The target was a DUF4150 domain-containing protein from a Myxococcales bacterium, and the binder was a 72-residue minibinder. No binding experiment was performed, and all structures and outcomes described here were computed.

Target sequence: MPGYLLNKAASVMCSHGATAMPTAVSTRVKIDGQPAVLQPGSWTVSGCPSQPPPNGPGMDTSGTFSSGSTRVKIEGKPVLLADSQSTAAATGTPLTISNAGQTKVKGV

Starting binder sequence: QNMMDIMMQLANVVSPEDFEKGPVEFPMSRKEMRQAIRMLKRQIKKAEKAGDKRKARVFRAMLKNVEKELNS

A model of the two together, with the target as the first chain:
């Protein structure tokens, strides 16, 4: 999957279908009309249906990305890519990016 | 994809104000910086000939940032 740069219009969910919202977006730079999404910081996951112990591994409440662009930085921070690696707490499963919010710019 | 392709793609989707005020960085070797400067100068001339003031302004902001980094 190509690594499109993420903007705030991106659709991101945990592996269980709960919406994930970024906490680190640029306040100065927009990509295709929406703030660029930056790698550092937690994502907030709301409404995860995964069950708490003992019936499941717990509900996803947050997520982090462990990779971002090496070629575009904004405010000293990498911009997230649609193929960036991530992990949600508490399940340890990745966040799913169904679109980046734009399809005009991709990078590594 | 090389850095010049990314810079050209990005220029189509960002506003000049974002580049003039926000620190958008393209980590590059010094050789890549020289290549980017040549490419940006060509793109500025092309955009000016086409009357595309927005794109020319974005490329000028990129050029200024790369030249500053190369000369620092």

The site comprised the target's Val72–Ile74 strand, its flanking residues Thr70, Arg71 and Glu75, and loop residues Leu5, Arg28–Asp32 and Lys104–Val108. The starting binder laid its first helix against Ile31, Asp32, Arg71 and the target's C-terminal loop, and paired a short strand with the target's strand. All mutations were made in the binder. Each mutant was built from and compared with the best design so far, termed the template, and its mutations were kept only if it became the new template.

Asp18Glu/Phe26Leu changed a residue of the second helix that grazed target Arg28, Val29 and Lys30, and a strand residue that rested on target Val72. In terms of predicted binding, it was a step backward from the template. No reliable bound arrangement was obtained. The smaller leucine may have covered Val72 less well than the aromatic ring, but the two mutations could not be separated.

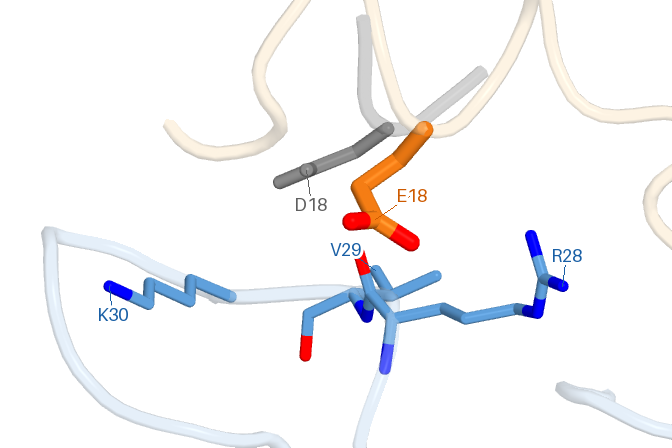
Asp18Glu near target Arg28, Val29 and Lys30, with the mutant laid onto the template's pose; in the close-ups, old side chains are gray, new ones orange and target residues blue. Throughout, dashed lines are the polar contacts of just the one model drawn; only those that persist from model to model count as bonds in the text.

Glu25Arg/Pro27Val altered a strand residue whose backbone hydrogen-bonded to target Lys73, and a loop proline that lay against Arg71 and Lys73. In silico, affinity improved greatly, and this mutant became the template. Arg25 kept the backbone pairing, while Val27 kept the proline's packing and added hydrogen bonds from its backbone to Arg71. Binder Val14 and Pro23 gained contacts with Ile31 and Val29, respectively, whereas Ile6 lost Arg71 and Val13 lost Val105. Valine has the backbone NH that proline lacks and probably extended the strand pairing, although neither mutation was tested alone.

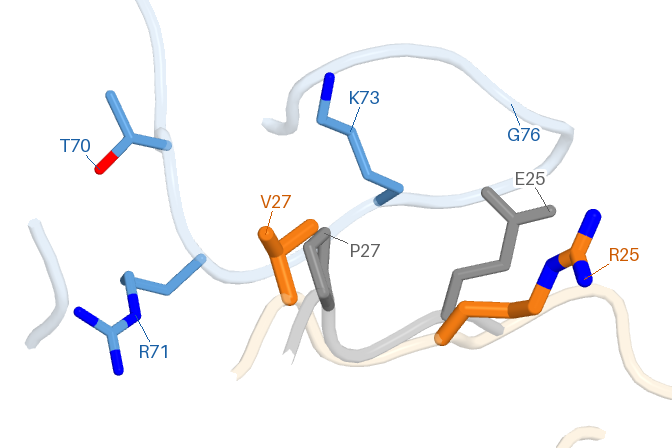
Pro27Val and Glu25Arg with target Thr70, Arg71, Lys73 and Gly76.

Leu10Ile/Asp18Trp replaced residues that contacted target Val105 and Val29, respectively. The pair was predicted to be strongly unfavorable for binding. The complex could not be modelled with confidence. A β-branched residue may have suited the first helix poorly, or the bulky tryptophan may have crowded the target loop around Val29.

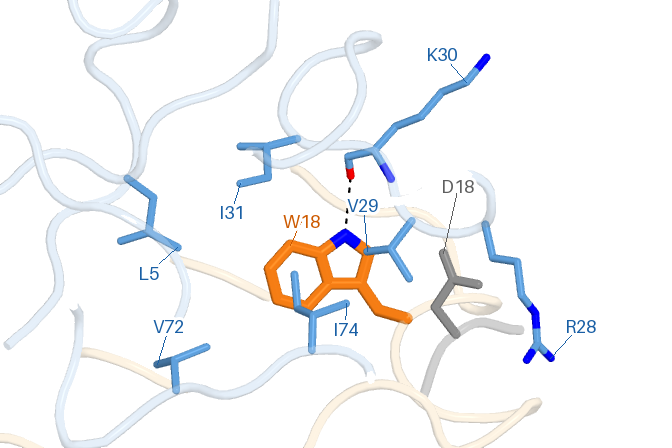
Asp18Trp with target Leu5, Arg28–Ile31, Val72 and Ile74.

Asn12Asp introduced a negative charge at a position in the first helix that had no persistent contact with the target. When binding was modelled, the result was a large loss relative to the template. No dependable pose emerged, and the contacts did not explain why. An indirect effect on the helix was possible, since aspartate tends to destabilize helices near their C-terminal ends.

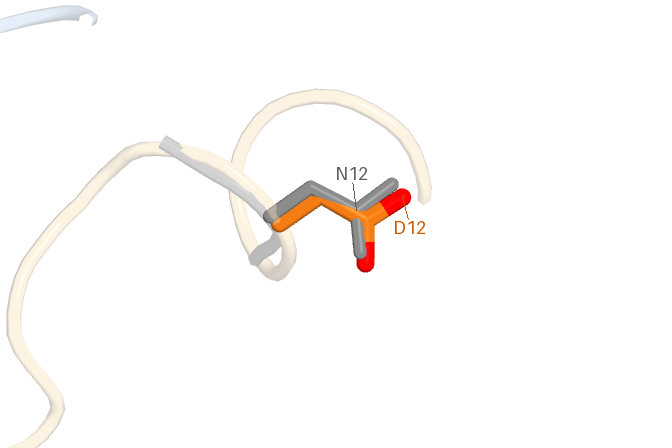
Asn12Asp, with no target residue close enough to be drawn.

Gln9Tyr/Val27Ala replaced a glutamine that lay on target Val105 and hydrogen-bonded to the Lys106 backbone, along with the valine that engaged Arg71 and Lys73. Bearing these substitutions, the binder was predicted to bind much less strongly. Its placement on the target became uncertain. Tyrosine probably could not reproduce the glutamine's hydrogen bond, and alanine offered less packing surface, so either could have contributed.

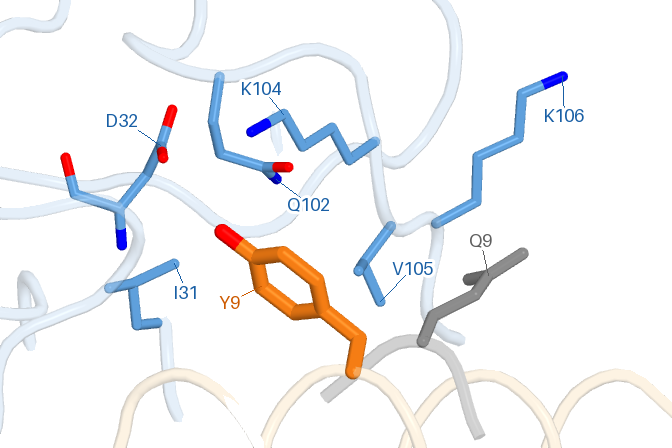
Gln9Tyr with target Ile31, Asp32, Gln102 and Lys104–Lys106.

Met3Glu/Gln9Ile changed the methionine that leaned on target Arg71 and the glutamine that bonded to Lys106. For predicted binding, this was a major step backward. No well-defined complex was found. Glutamate could in principle pair with arginine, but any such benefit apparently failed to offset the loss of the methionine or of the glutamine's amide.

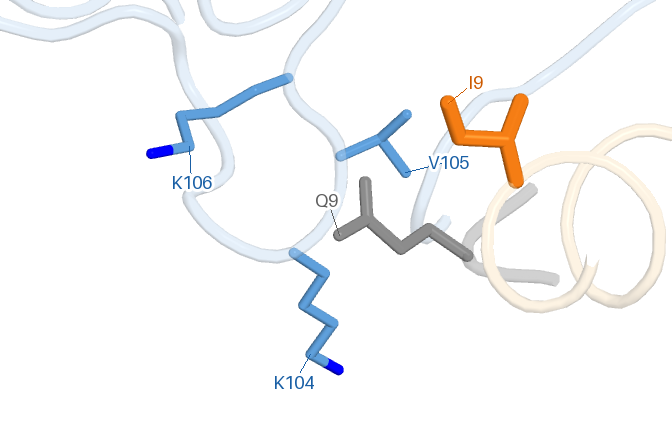
Gln9Ile near target Lys104, Val105 and Lys106, with the mutant laid onto the template's pose.

Gln9Ala/Val14Phe shortened the same glutamine and enlarged a loop valine that sat against target Ile31. Computed affinity declined relative to the template. Ala9 only brushed Val105 and made no hydrogen bond to Lys106, while Phe14 spread across Val29, Ile31 and Ile74. Binder Ile6, Val13 and Pro23 picked up Val108, Val105 and Arg28, respectively, and Val13 lost its packing on Asp32. The wider hydrophobic contact may have been outweighed by the missing hydrogen bond, or the ring itself may have been too large.

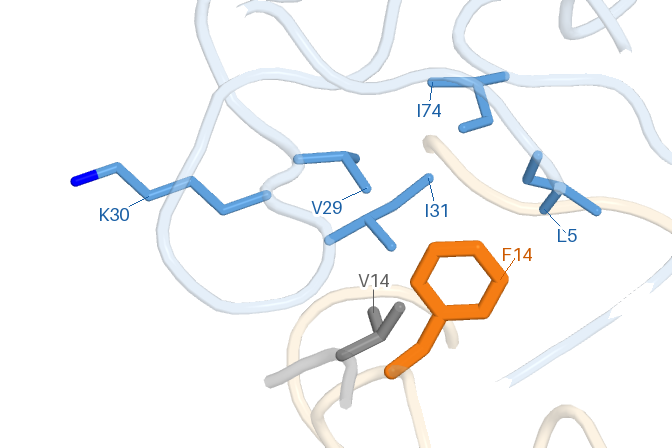
Val14Phe with target Leu5, Val29, Lys30, Ile31 and Ile74.

Pro23Leu altered the residue just before the binder's strand, which touched target Val29 and shared a backbone hydrogen bond with Glu75. It was predicted to favor binding and was adopted into the template. Leu23 preserved both interactions and also reached Arg28. The longer nonpolar side chain probably covered the aliphatic part of that arginine without disturbing the backbone pairing.

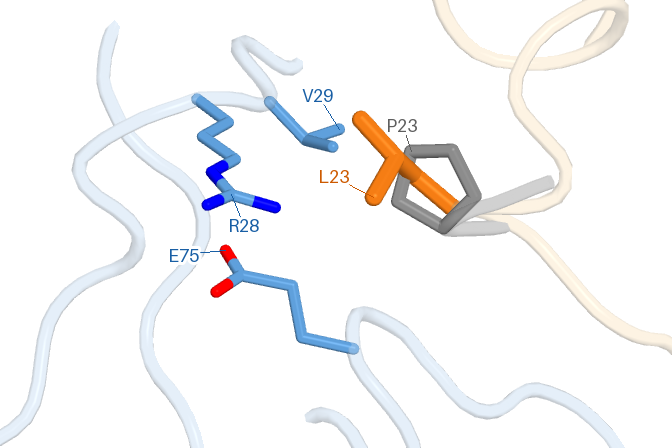
Pro23Leu with target Arg28, Val29 and Glu75.

Gln9Ile/Val27Glu exchanged the glutamine at target Val105 and Lys106 and the valine at Arg71 and Lys73. Modelling of binding showed a large loss relative to the template. Ile9 lay against Lys104 and Val105 but lacked the bond to Lys106, and binder Val13 no longer contacted Lys104. Glu27 retained the valine's interactions and added Thr70, yet formed no salt bridge with either basic neighbor. The lost hydrogen bond was a plausible cause, though a penalty from Glu27 could not be excluded.

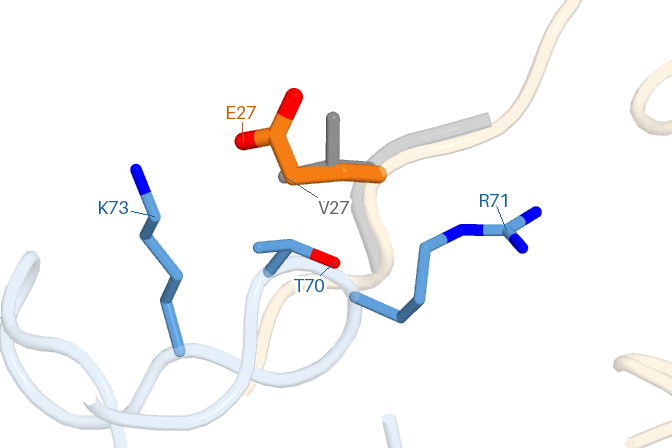
Val27Glu with target Thr70, Arg71 and Lys73.

Val14Ala trimmed the loop side chain that rested on target Ile31. With this substitution, the binder was expected to bind less strongly. Ala14 lost Ile31 and only skimmed Lys30, suggesting that a methyl group was too small to reach this hydrophobic patch.

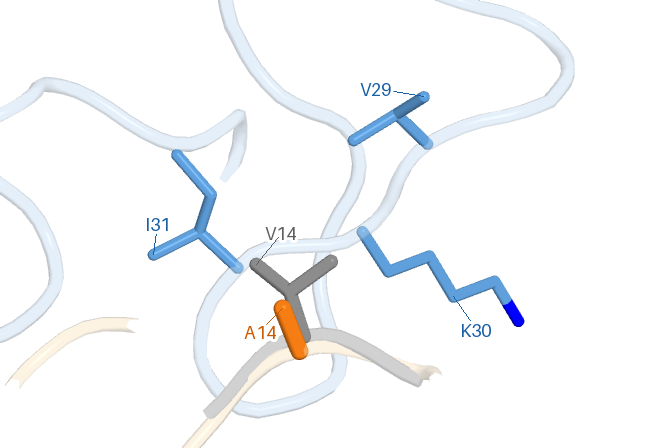
Val14Ala with target Val29, Lys30 and Ile31.

Ile6Leu/Gln35Arg changed a residue of the first helix that only lightly touched target Val72 and Val105–Val108, and a residue of the third helix with no lasting target contact. In terms of predicted binding, it was an improvement, and both mutations entered the template. Leu6 settled against Val72, whereas Arg35 still made no consistent contact. Leucine branches farther from the backbone and suits helices better than isoleucine, which made it the likelier contributor, although it was not tested in isolation.

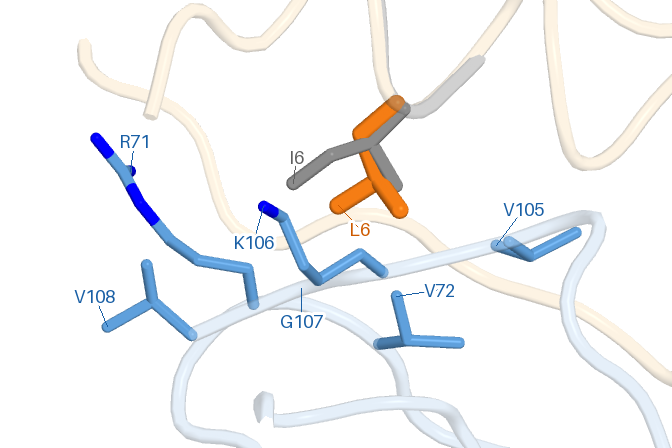
Ile6Leu with target Arg71, Val72 and Val105–Val108.

Leu6Ile/Val13Thr reverted the leucine on target Val72 and replaced a valine that contacted Asp32 and Lys104 and shared a backbone hydrogen bond with Asp32. In silico, affinity fell below that of the template. Ile6 contacted Gly107 instead of Val72, and Thr13 kept only glancing contacts, without the hydrogen bond. Binder Leu10 gained Val72, but Val14 lost Ile31 and Val24 lost Ile74. Threonine resembles valine in shape, so its polarity may have loosened this region, in addition to any cost of the reversion.

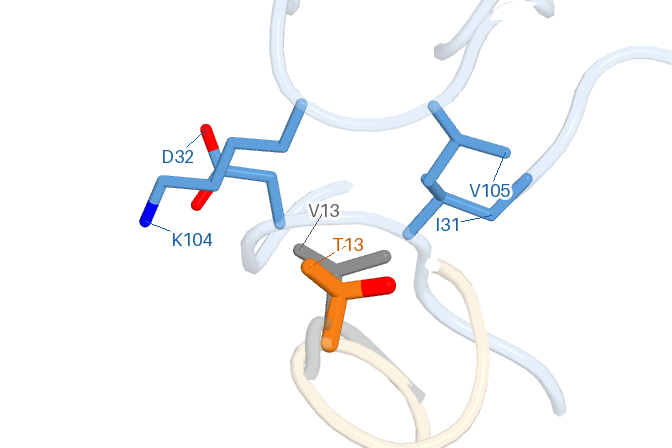
Val13Thr with target Ile31, Asp32, Lys104 and Val105.

Leu6Ile/Gln9Tyr combined the reversion at target Val72 with replacement of the glutamine bonded to Lys106. This combination was computed to be highly unfavorable for binding. Ile6 made only marginal contacts, although binder Leu10 again reached Val72. Tyr9 lay on Val105 without the hydrogen bond to Lys106. The drop was larger than with Leu6Ile/Val13Thr, consistent with a substantial cost for exchanging the glutamine.

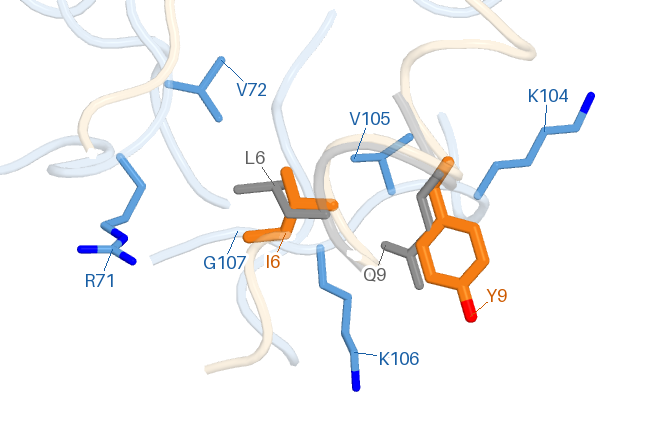
Leu6Ile and Gln9Tyr with target Arg71, Val72 and Lys104–Gly107.

Met3Tyr/Arg25Trp placed aromatic residues at the position resting on target Arg71 and the position paired through its backbone with Lys73. The predicted result for binding was a loss relative to the template. Both interactions survived, Trp25 added packing on Lys73 and Gly76, and binder Leu10 gained Val72. These contacts did not account for the decline.

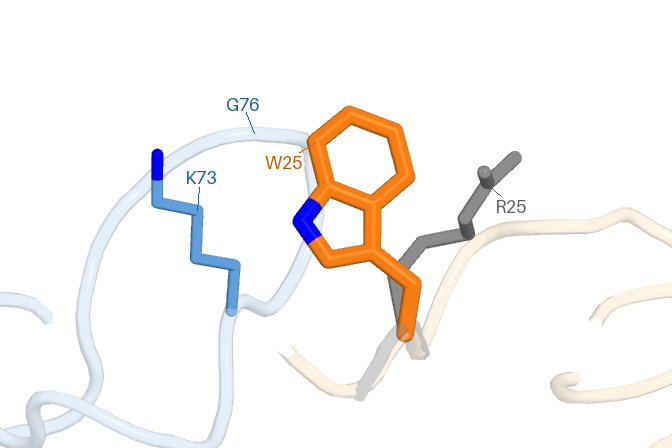
Arg25Trp with target Lys73 and Gly76.

Val14Ile added one carbon to the side chain lying on target Ile31. The binder bearing it was predicted to bind with essentially unchanged strength, and the template was retained. Ile14 touched both Val29 and Ile31, and binder Leu10 and Val13 gained Val72 and Val105, respectively. However, Val24 lost Ile74, and Arg25 came close to the like-charged target Lys73. The gains and losses may have cancelled.

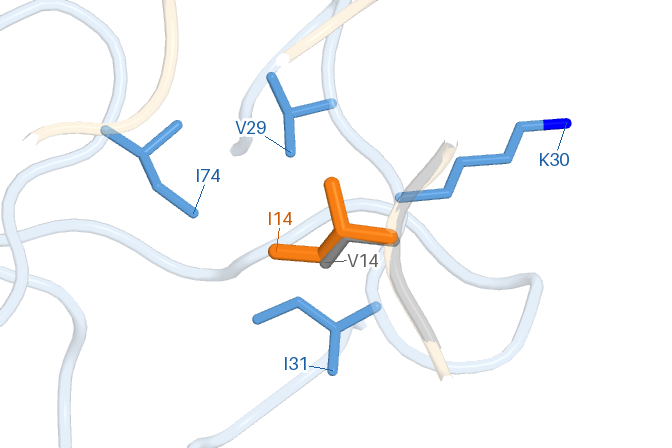
Val14Ile with target Val29, Lys30, Ile31 and Ile74.

Val13Ile/Asp18Glu lengthened the valine at target Asp32 and Lys104 and the aspartate at Val29. Predicted binding took a large step backward from the template. No trustworthy pose was obtained. Both changes were chemically conservative, suggesting that at least one of these positions had little room for an extra carbon.

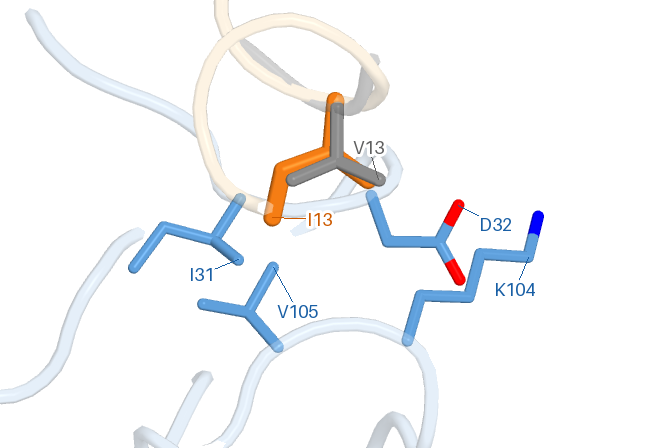
Val13Ile near target Ile31, Asp32, Lys104 and Val105, with the mutant laid onto the template's pose.

Leu6Ile/Met28Gln changed the leucine on target Val72 and a loop methionine that grazed Arg71. Modelled affinity declined relative to the template. Gln28 remained just as peripheral, while Ile6 contacted Gly107 in place of Val72. All three mutants carrying this reversion fared worse, which supported a preference for leucine, although each carried a second mutation.

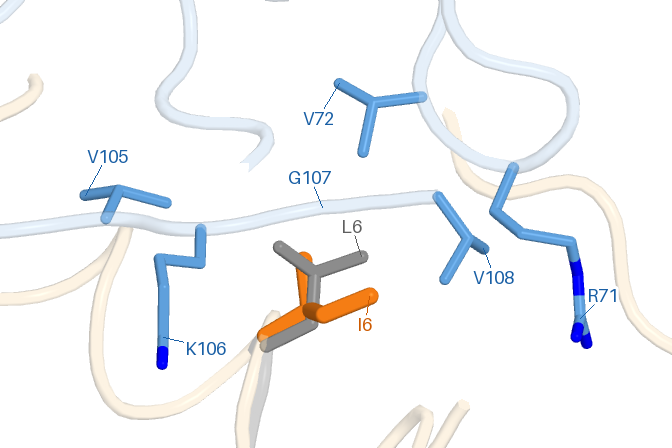
Leu6Ile with target Arg71, Val72 and Val105–Val108.

Val13Pro replaced the valine at the end of the first helix that contacted target Lys104 and hydrogen-bonded to the Asp32 backbone. It was predicted to be unfavorable for binding. The binder adopted a different pose, with Pro13 against Arg71 and Val72. Proline constrains the backbone and cannot donate a hydrogen bond, so it probably disrupted the geometry that held this residue at Asp32.

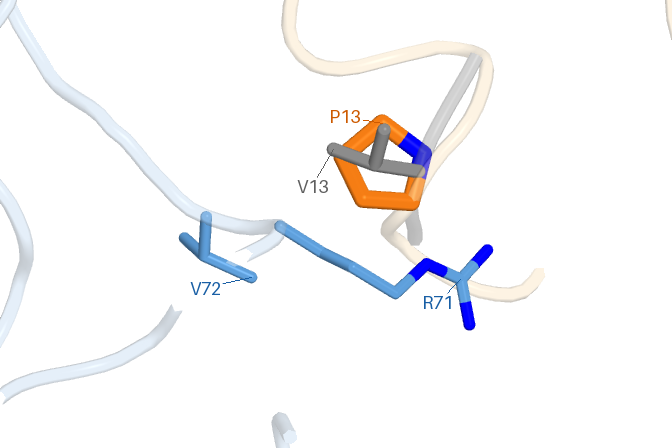
Val13Pro with target Arg71 and Val72, with the template laid onto the mutant's pose.

The best design overall carried Ile6Leu/Pro23Leu/Glu25Arg/Pro27Val/Gln35Arg and was predicted to bind far better than the starting binder. Its interface was modelled with confidence and also included a hydrogen bond from binder Gln1 to the target Lys106 backbone and a salt bridge from binder Glu32 to target Arg71.

Final binder sequence: QNMMDLMMQLANVVSPEDFEKGLVRFVMSRKEMRRAIRMLKRQIKKAEKAGDKRKARVFRAMLKNVEKELNS

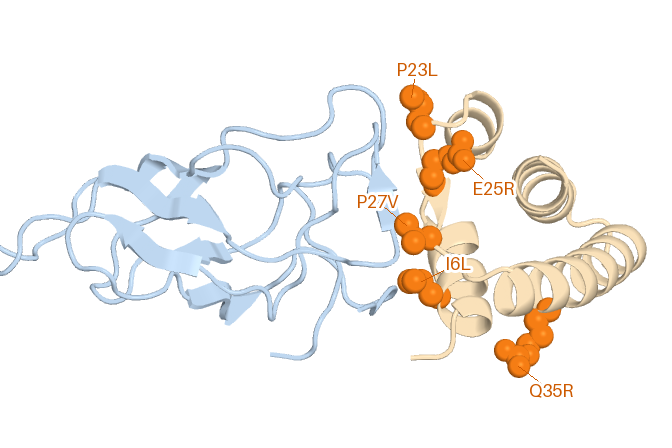
The whole final complex, with the target pale blue, the binder pale orange and side chains that differ from the start shown as orange spheres.

Taken together, the predictions favored a binder whose backbone paired with target Arg71, Lys73 and Glu75 through positions 27, 25 and 23. Leucine was preferred to proline at 23, and valine at 27 arrived with Arg25 in the largest gain. Aliphatic side chains of the right shape suited the target's hydrophobic residues: leucine at 6 against Val72, and valine or isoleucine at 14 against Ile31. Binder Leu10, Val24 and Phe26 supplied further packing on Val105, Val29, Ile74 and Val72. Glutamine at 9 and valine at 13 appeared to anchor the first helix at Lys106 and Asp32. Every mutant that replaced either fared worse, though only Val13Pro did so without a second mutation.

The predictions argued directly against aspartate at 12, proline at 13 and alanine at 14. Less certainly, since these changes came in pairs, they disfavored replacing Met3, enlarging Asp18 and adding aromatic bulk at 9, 14 or 25. Extra contacts alone did not ensure better predicted binding, and the gains came where added packing left the interface's anchoring hydrogen bonds intact.